Redesigning an antibody Fv against flagellar FliJ

A methionine on a helix, with a lysine and two glutamates just beyond it, marked the site on the target, the flagellar FliJ protein from Paenibacillaceae. The binder was an antibody Fv. All structures and binding outcomes here were predicted by computer, and none was measured.

Target sequence: MKIEITKEQYRKLIEMLFLGDWLMNSHRTGAKGDEIKTDYKELEQHILSYAKEFQLGQLVMEEAGEYFTTMKFEENLMPVIEEYDEYTFWEQLSQQLAERDIRKEIGLIKKLKEEHIERKYQIEETYQEEFEKNGLKNLVLNKQVNKK

Starting design: VH: DVQLQESGPSLVKPSQTLSLTCSVTGDSGRIFYWSWIRKFPGNRLEYMGYVKKKNDAVYNPSLKSRISITRDTSKNQYYLDLNSVTTEDTATYYCANGLLDYWGQGTLVTVSA VL: DIVLTQSPATLSVTPGNSVSLSCRASQSIDNELHWYQQKSHESPRLLIKAASELMSGIPSRFSGSGSGTDFTLSINSVETEDFGMYFCQQSYQRIFTFGGGTKLEIK

Numbering is sequential along each chain, with no antibody scheme applied. Binder residues carry the label VH or VL, and unlabelled residues are the target's. Each variant was built on the template, the best design up to that point.

The first variant combined VH G29L, VH G98A and VL K49R. The glycines had grazed Glu82 and Met71 respectively, and the framework lysine lay near the like-charged Lys72. Predicted binding was weaker than in the template. VH Leu29 packed on Glu82 and VH Ala98 on Met71, while VL Arg49 preserved the charge mismatch. These contacts did not explain the decline.

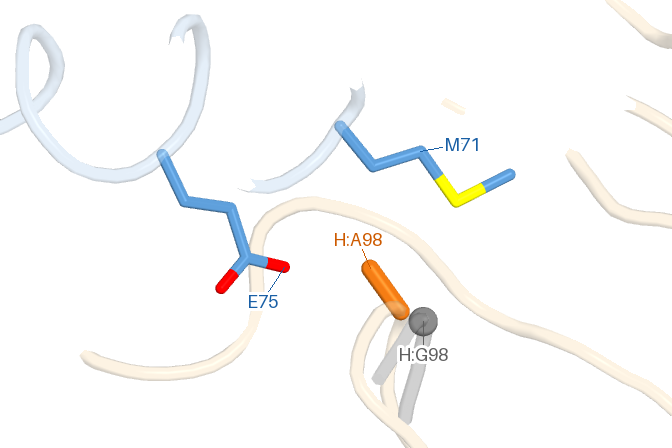
VH G98A beside Met71 and Glu75, with the old side chain gray, the new one orange and target residues blue. Dashes in these pictures mark polar contacts in a single prediction; some don't hold up in repeat predictions, and the text doesn't count them.

Next came VH L99G, VL Y92S and VL F96V. The leucine had rested on Met71 and Glu75, the tyrosine had brushed Met61, and the phenylalanine had packed on Met71. This variant was expected to lose affinity. VH Gly99 only skimmed Glu75, VL Ser92 still brushed Met61, and VL Val96 had no steady partner. Taking two hydrophobic side chains off Met71 at once was probably the cost.

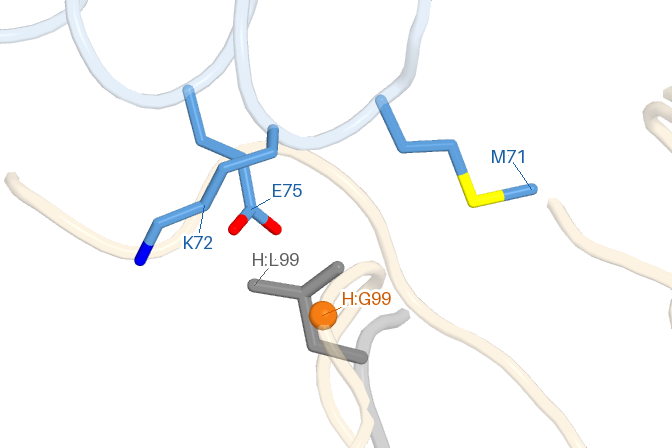
VH L99G with Met71, Lys72 and Glu75.

VH G29K, F32L and L99E replaced the glycine near Glu82, a phenylalanine lying on Glu75 and Met78, and the leucine on Met71 and Glu75. With these introduced, computed affinity rose, and the variant became the template. VH Leu32 kept the old partners, reached Phe18 and Trp22, and made a backbone hydrogen bond to Glu75. VH Lys29 packed on Glu82, and VH Glu99 on Lys72, although close to the like-charged Glu75. VH Arg30 also gained Pro79 and a salt bridge to Glu82. A better seat for CDR-H1 seemed the likely reason, but no change was tested alone.

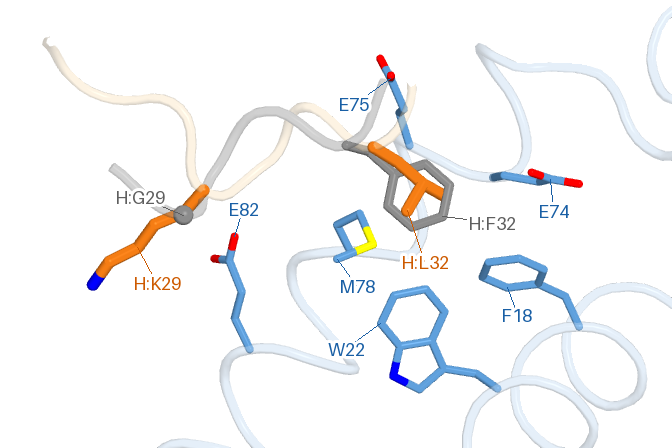
VH F32L and G29K with Phe18, Trp22, Glu74, Glu75, Met78 and Glu82.

VH K29D, K53I and N55F altered the lysines on Glu82 and Trp22 and an asparagine just touching Thr29. The model showed no real shift in binding, so the template stayed. VH Ile53 held Trp22 and VH Phe55 packed on Thr29, while VH Asp29 put acid beside acid at Glu82. Either the added packing offset the repulsion, or these positions mattered little.

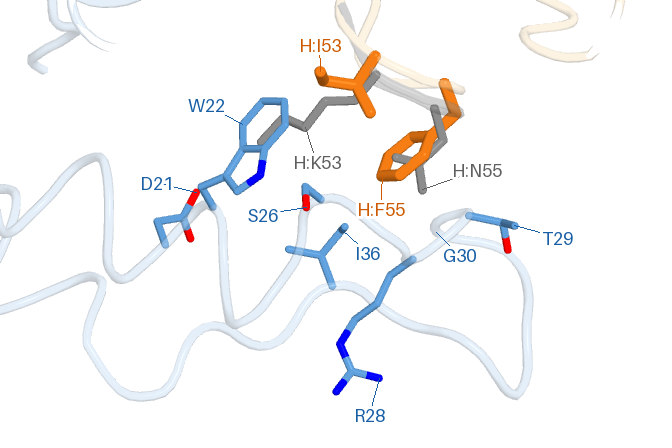
VH K53I and N55F near Trp22, Ser26, Arg28, Thr29 and Ile36.

Another variant carried VH E99L, VL S91G and VL F96N, at residues that had leaned on Lys72, grazed Met61 and packed on Met71, respectively. Together they had little effect on predicted binding and were not kept. Neither new VL residue made a steady contact, but VH Leu99 returned to Met71, perhaps standing in for the lost phenylalanine.

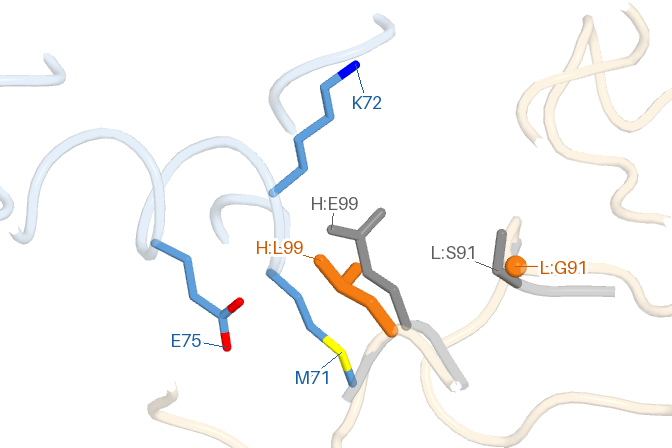
VH E99L and VL S91G, with Met71, Lys72 and Glu75.

VH K29H, VH G98F and VL S91M replaced the lysine on Glu82 and two small residues at the edges of Met71 and Met61. Modelled binding was far weaker than in the template. The complex could not be placed reliably, so there were no contacts to read. Bulk where glycine and serine had been may have crowded the CDR3 loops.

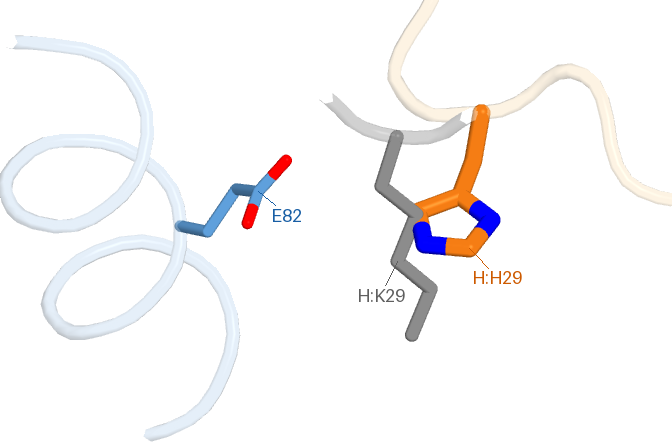
VH K29H and Glu82.

VH Y33W came with VH G98I and VL F96L. The tyrosine had packed on Met71 and Glu74, hydrogen bonding to Glu74 and, through a backbone contact, to Glu75. The other two had also touched Met71, the glycine only lightly. The variant was predicted to lose much of its affinity, and no trustworthy arrangement emerged. Two enlarged side chains may have overfilled the space around the methionine.

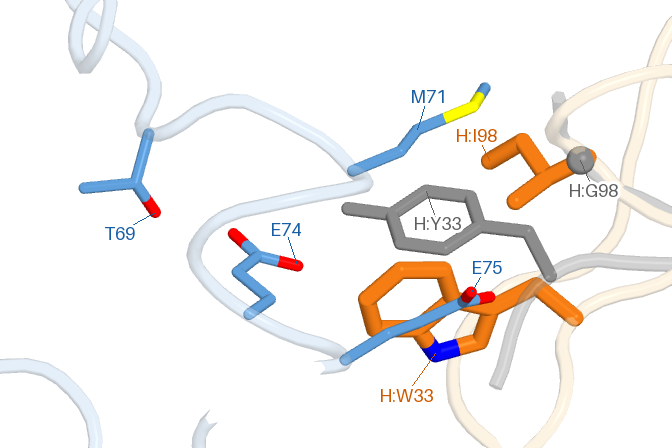
VH Y33W and G98I laid onto the earlier design's pose, with Thr69, Met71, Glu74 and Glu75.

VH Y50F and VL F96Y altered two rings on Met71. Alongside them, VL R94I replaced an arginine that lay across Met61, Glu63 and Phe68, with a salt bridge and a backbone hydrogen bond to Glu63. Computed affinity fell sharply. VH Phe50 stayed on Met71, but VL Tyr96 hardly reached it. VL Ile94 kept some packing while losing Phe68 and both polar bonds, and a new contact between VH Lys54 and Asn25 did not compensate. The missing arginine was the likeliest cause, since isoleucine has neither its reach nor its charge.

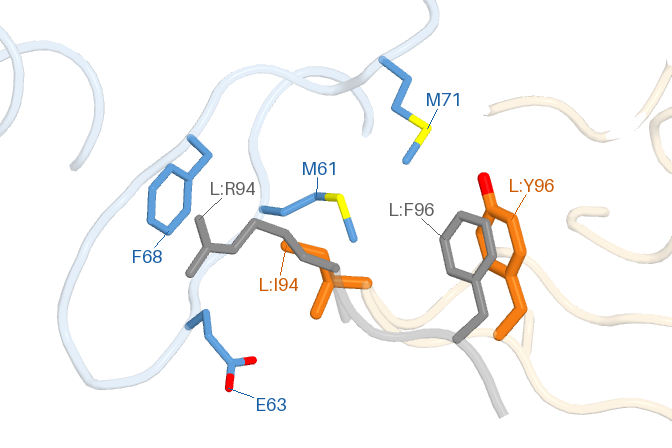
VL R94I and F96Y with Met61, Glu63, Phe68 and Met71.

VH R30Y, VL S91P and VL Y92L exchanged the arginine that covered Met78 and Pro79 and paired with Glu82, plus two residues skirting Met61. The result was no clear shift in predicted binding, and the template remained. VH Tyr30 packed on all three partners without the polar bonds, and the VL contacts stayed marginal. Packing apparently could substitute for charge here.

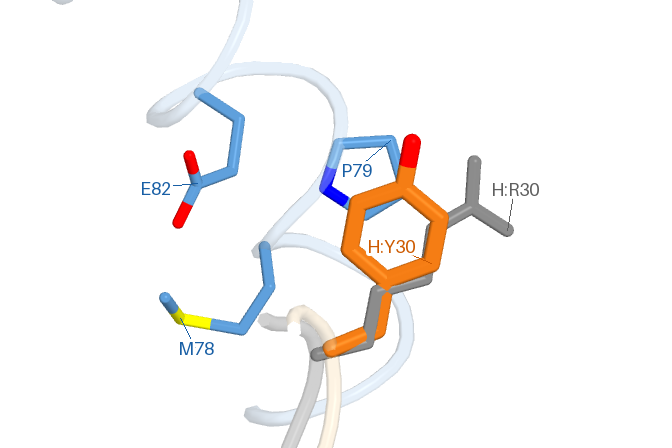
VH R30Y with Met78, Pro79 and Glu82.

VH L32F, VH K53L and VL R94E changed the leucine spanning Phe18, Trp22, Glu75 and Met78, the lysine on Trp22, and the arginine paired with Glu63. The combination impaired modelled binding. The Fv shifted, and VL Glu94 left Glu63 and Phe68, hydrogen bonding instead to the backbone of Met71 and Lys72. VH Phe32 kept only Trp22 and Met78, while VH Leu53 added Ser26. Repulsion from Glu63 and a poorer fit at VH position 32 may both have contributed.

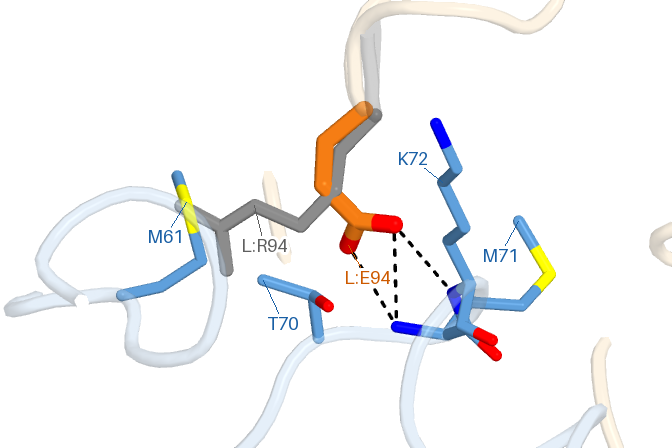
VL R94E with Met61, Thr70, Met71 and Lys72, the old binder laid onto the new pose.

VH I31V, Y33W and E99V replaced an isoleucine grazing Glu75, the tyrosine on Met71 and Glu74, and the glutamate against Lys72. Predicted binding was much weaker than in the template, with no dependable model of the complex. Tryptophan at VH position 33 had now accompanied two such results, suggesting it was too large, though it was never tried alone.

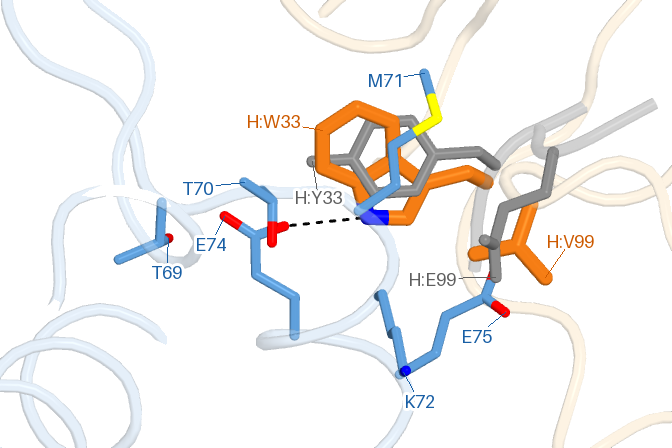
VH Y33W and E99V near Met71, Lys72, Glu74 and Glu75.

VH N55L and VL S91K changed residues in faint contact with Thr29 and Met61, respectively. This variant was expected to lose affinity. Both new side chains touched the same partners just as faintly, leaving the loss unexplained.

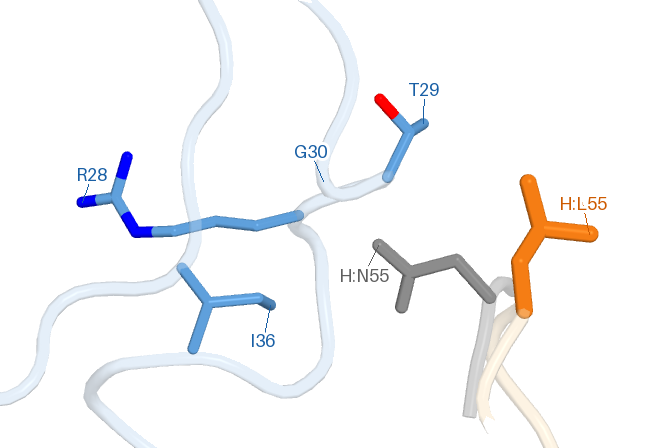
VH N55L with Arg28, Thr29, Gly30 and Ile36.

VH Y50I and K52Y replaced a tyrosine on Met71 and a lysine salt-bridged to Glu74. With the pair introduced, computed affinity fell. VH Ile50 still packed on Met71, but VH Tyr52 scarcely met Glu74, so the lost charge pair was the probable reason.

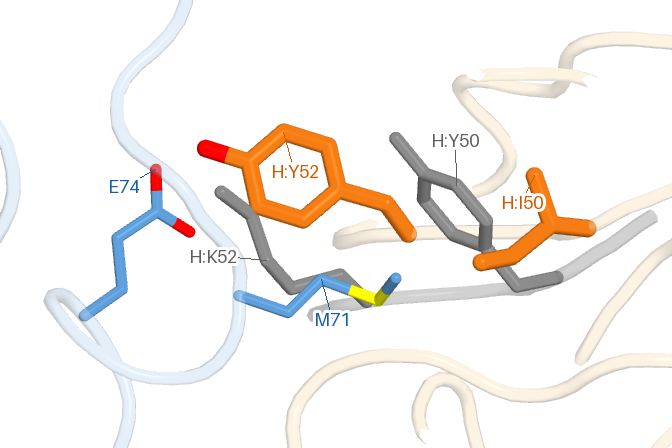
VH K52Y and Y50I with Met71 and Glu74.

VH Y33F and K53N altered the tyrosine hydrogen bonded to Glu74 and the lysine on Trp22. The result was an improvement in predicted binding, and both changes were kept. VH Phe33 gave up that hydrogen bond but packed on Met71, Glu74 and Glu75. VH Asn53 stayed on Trp22 and bonded to the backbone of Ser26, while VH Lys29 gained a salt bridge to Glu82. The ring evidently could do without its hydroxyl, though either change might have driven the gain.

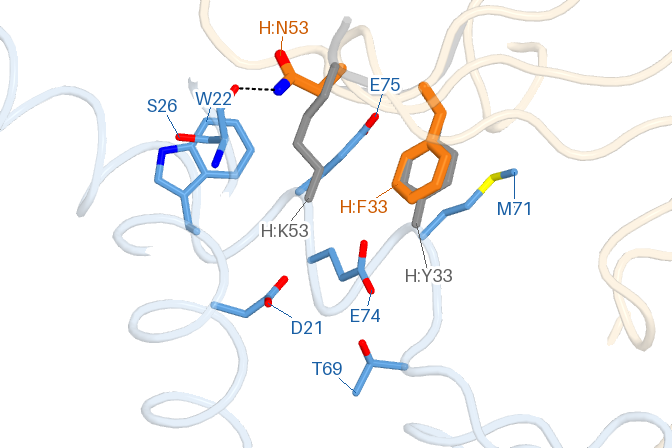
VH Y33F and K53N near Trp22, Ser26, Met71, Glu74 and Glu75.

That variant was the best overall, carrying VH G29K, F32L, Y33F, K53N and L99E. It was predicted to bind far better than the starting design, with moderate confidence in the interface.

Final design: VH: DVQLQESGPSLVKPSQTLSLTCSVTGDSKRILFWSWIRKFPGNRLEYMGYVKNKNDAVYNPSLKSRISITRDTSKNQYYLDLNSVTTEDTATYYCANGELDYWGQGTLVTVSA VL: DIVLTQSPATLSVTPGNSVSLSCRASQSIDNELHWYQQKSHESPRLLIKAASELMSGIPSRFSGSGSGTDFTLSINSVETEDFGMYFCQQSYQRIFTFGGGTKLEIK

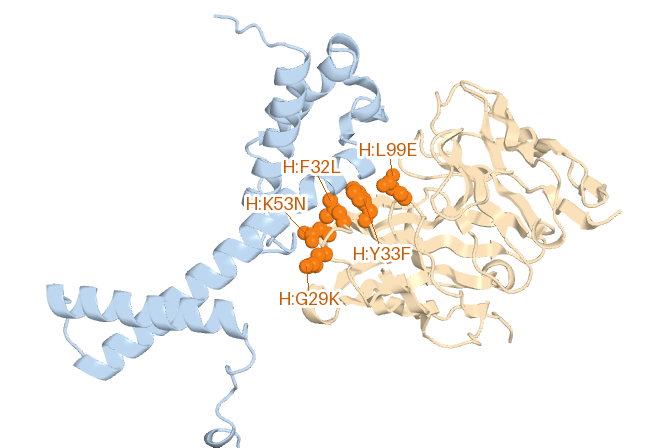
The final complex, with the target pale blue, the binder pale orange and side chains differing from the start as orange spheres.

For this target, the predictions favored hydrophobic cover on Met71 from VH Phe33, VH Tyr50 and VL Phe96, with VH Leu32 reaching Phe18, Trp22 and Met78. They favored positive partners for two glutamates, VL Arg94 for Glu63 and VH Lys52 for Glu74, while charge opposite Glu82 was more negotiable. The small polar VH Asn53 appeared to suit the Ser26 loop. Since changes always came in groups, the warnings are inferences too: avoid tryptophan at VH 33, anything larger than glycine at VH 98, long side chains at VL 91, loss of either key salt bridge, and stripping several hydrophobic contacts from Met71 at once.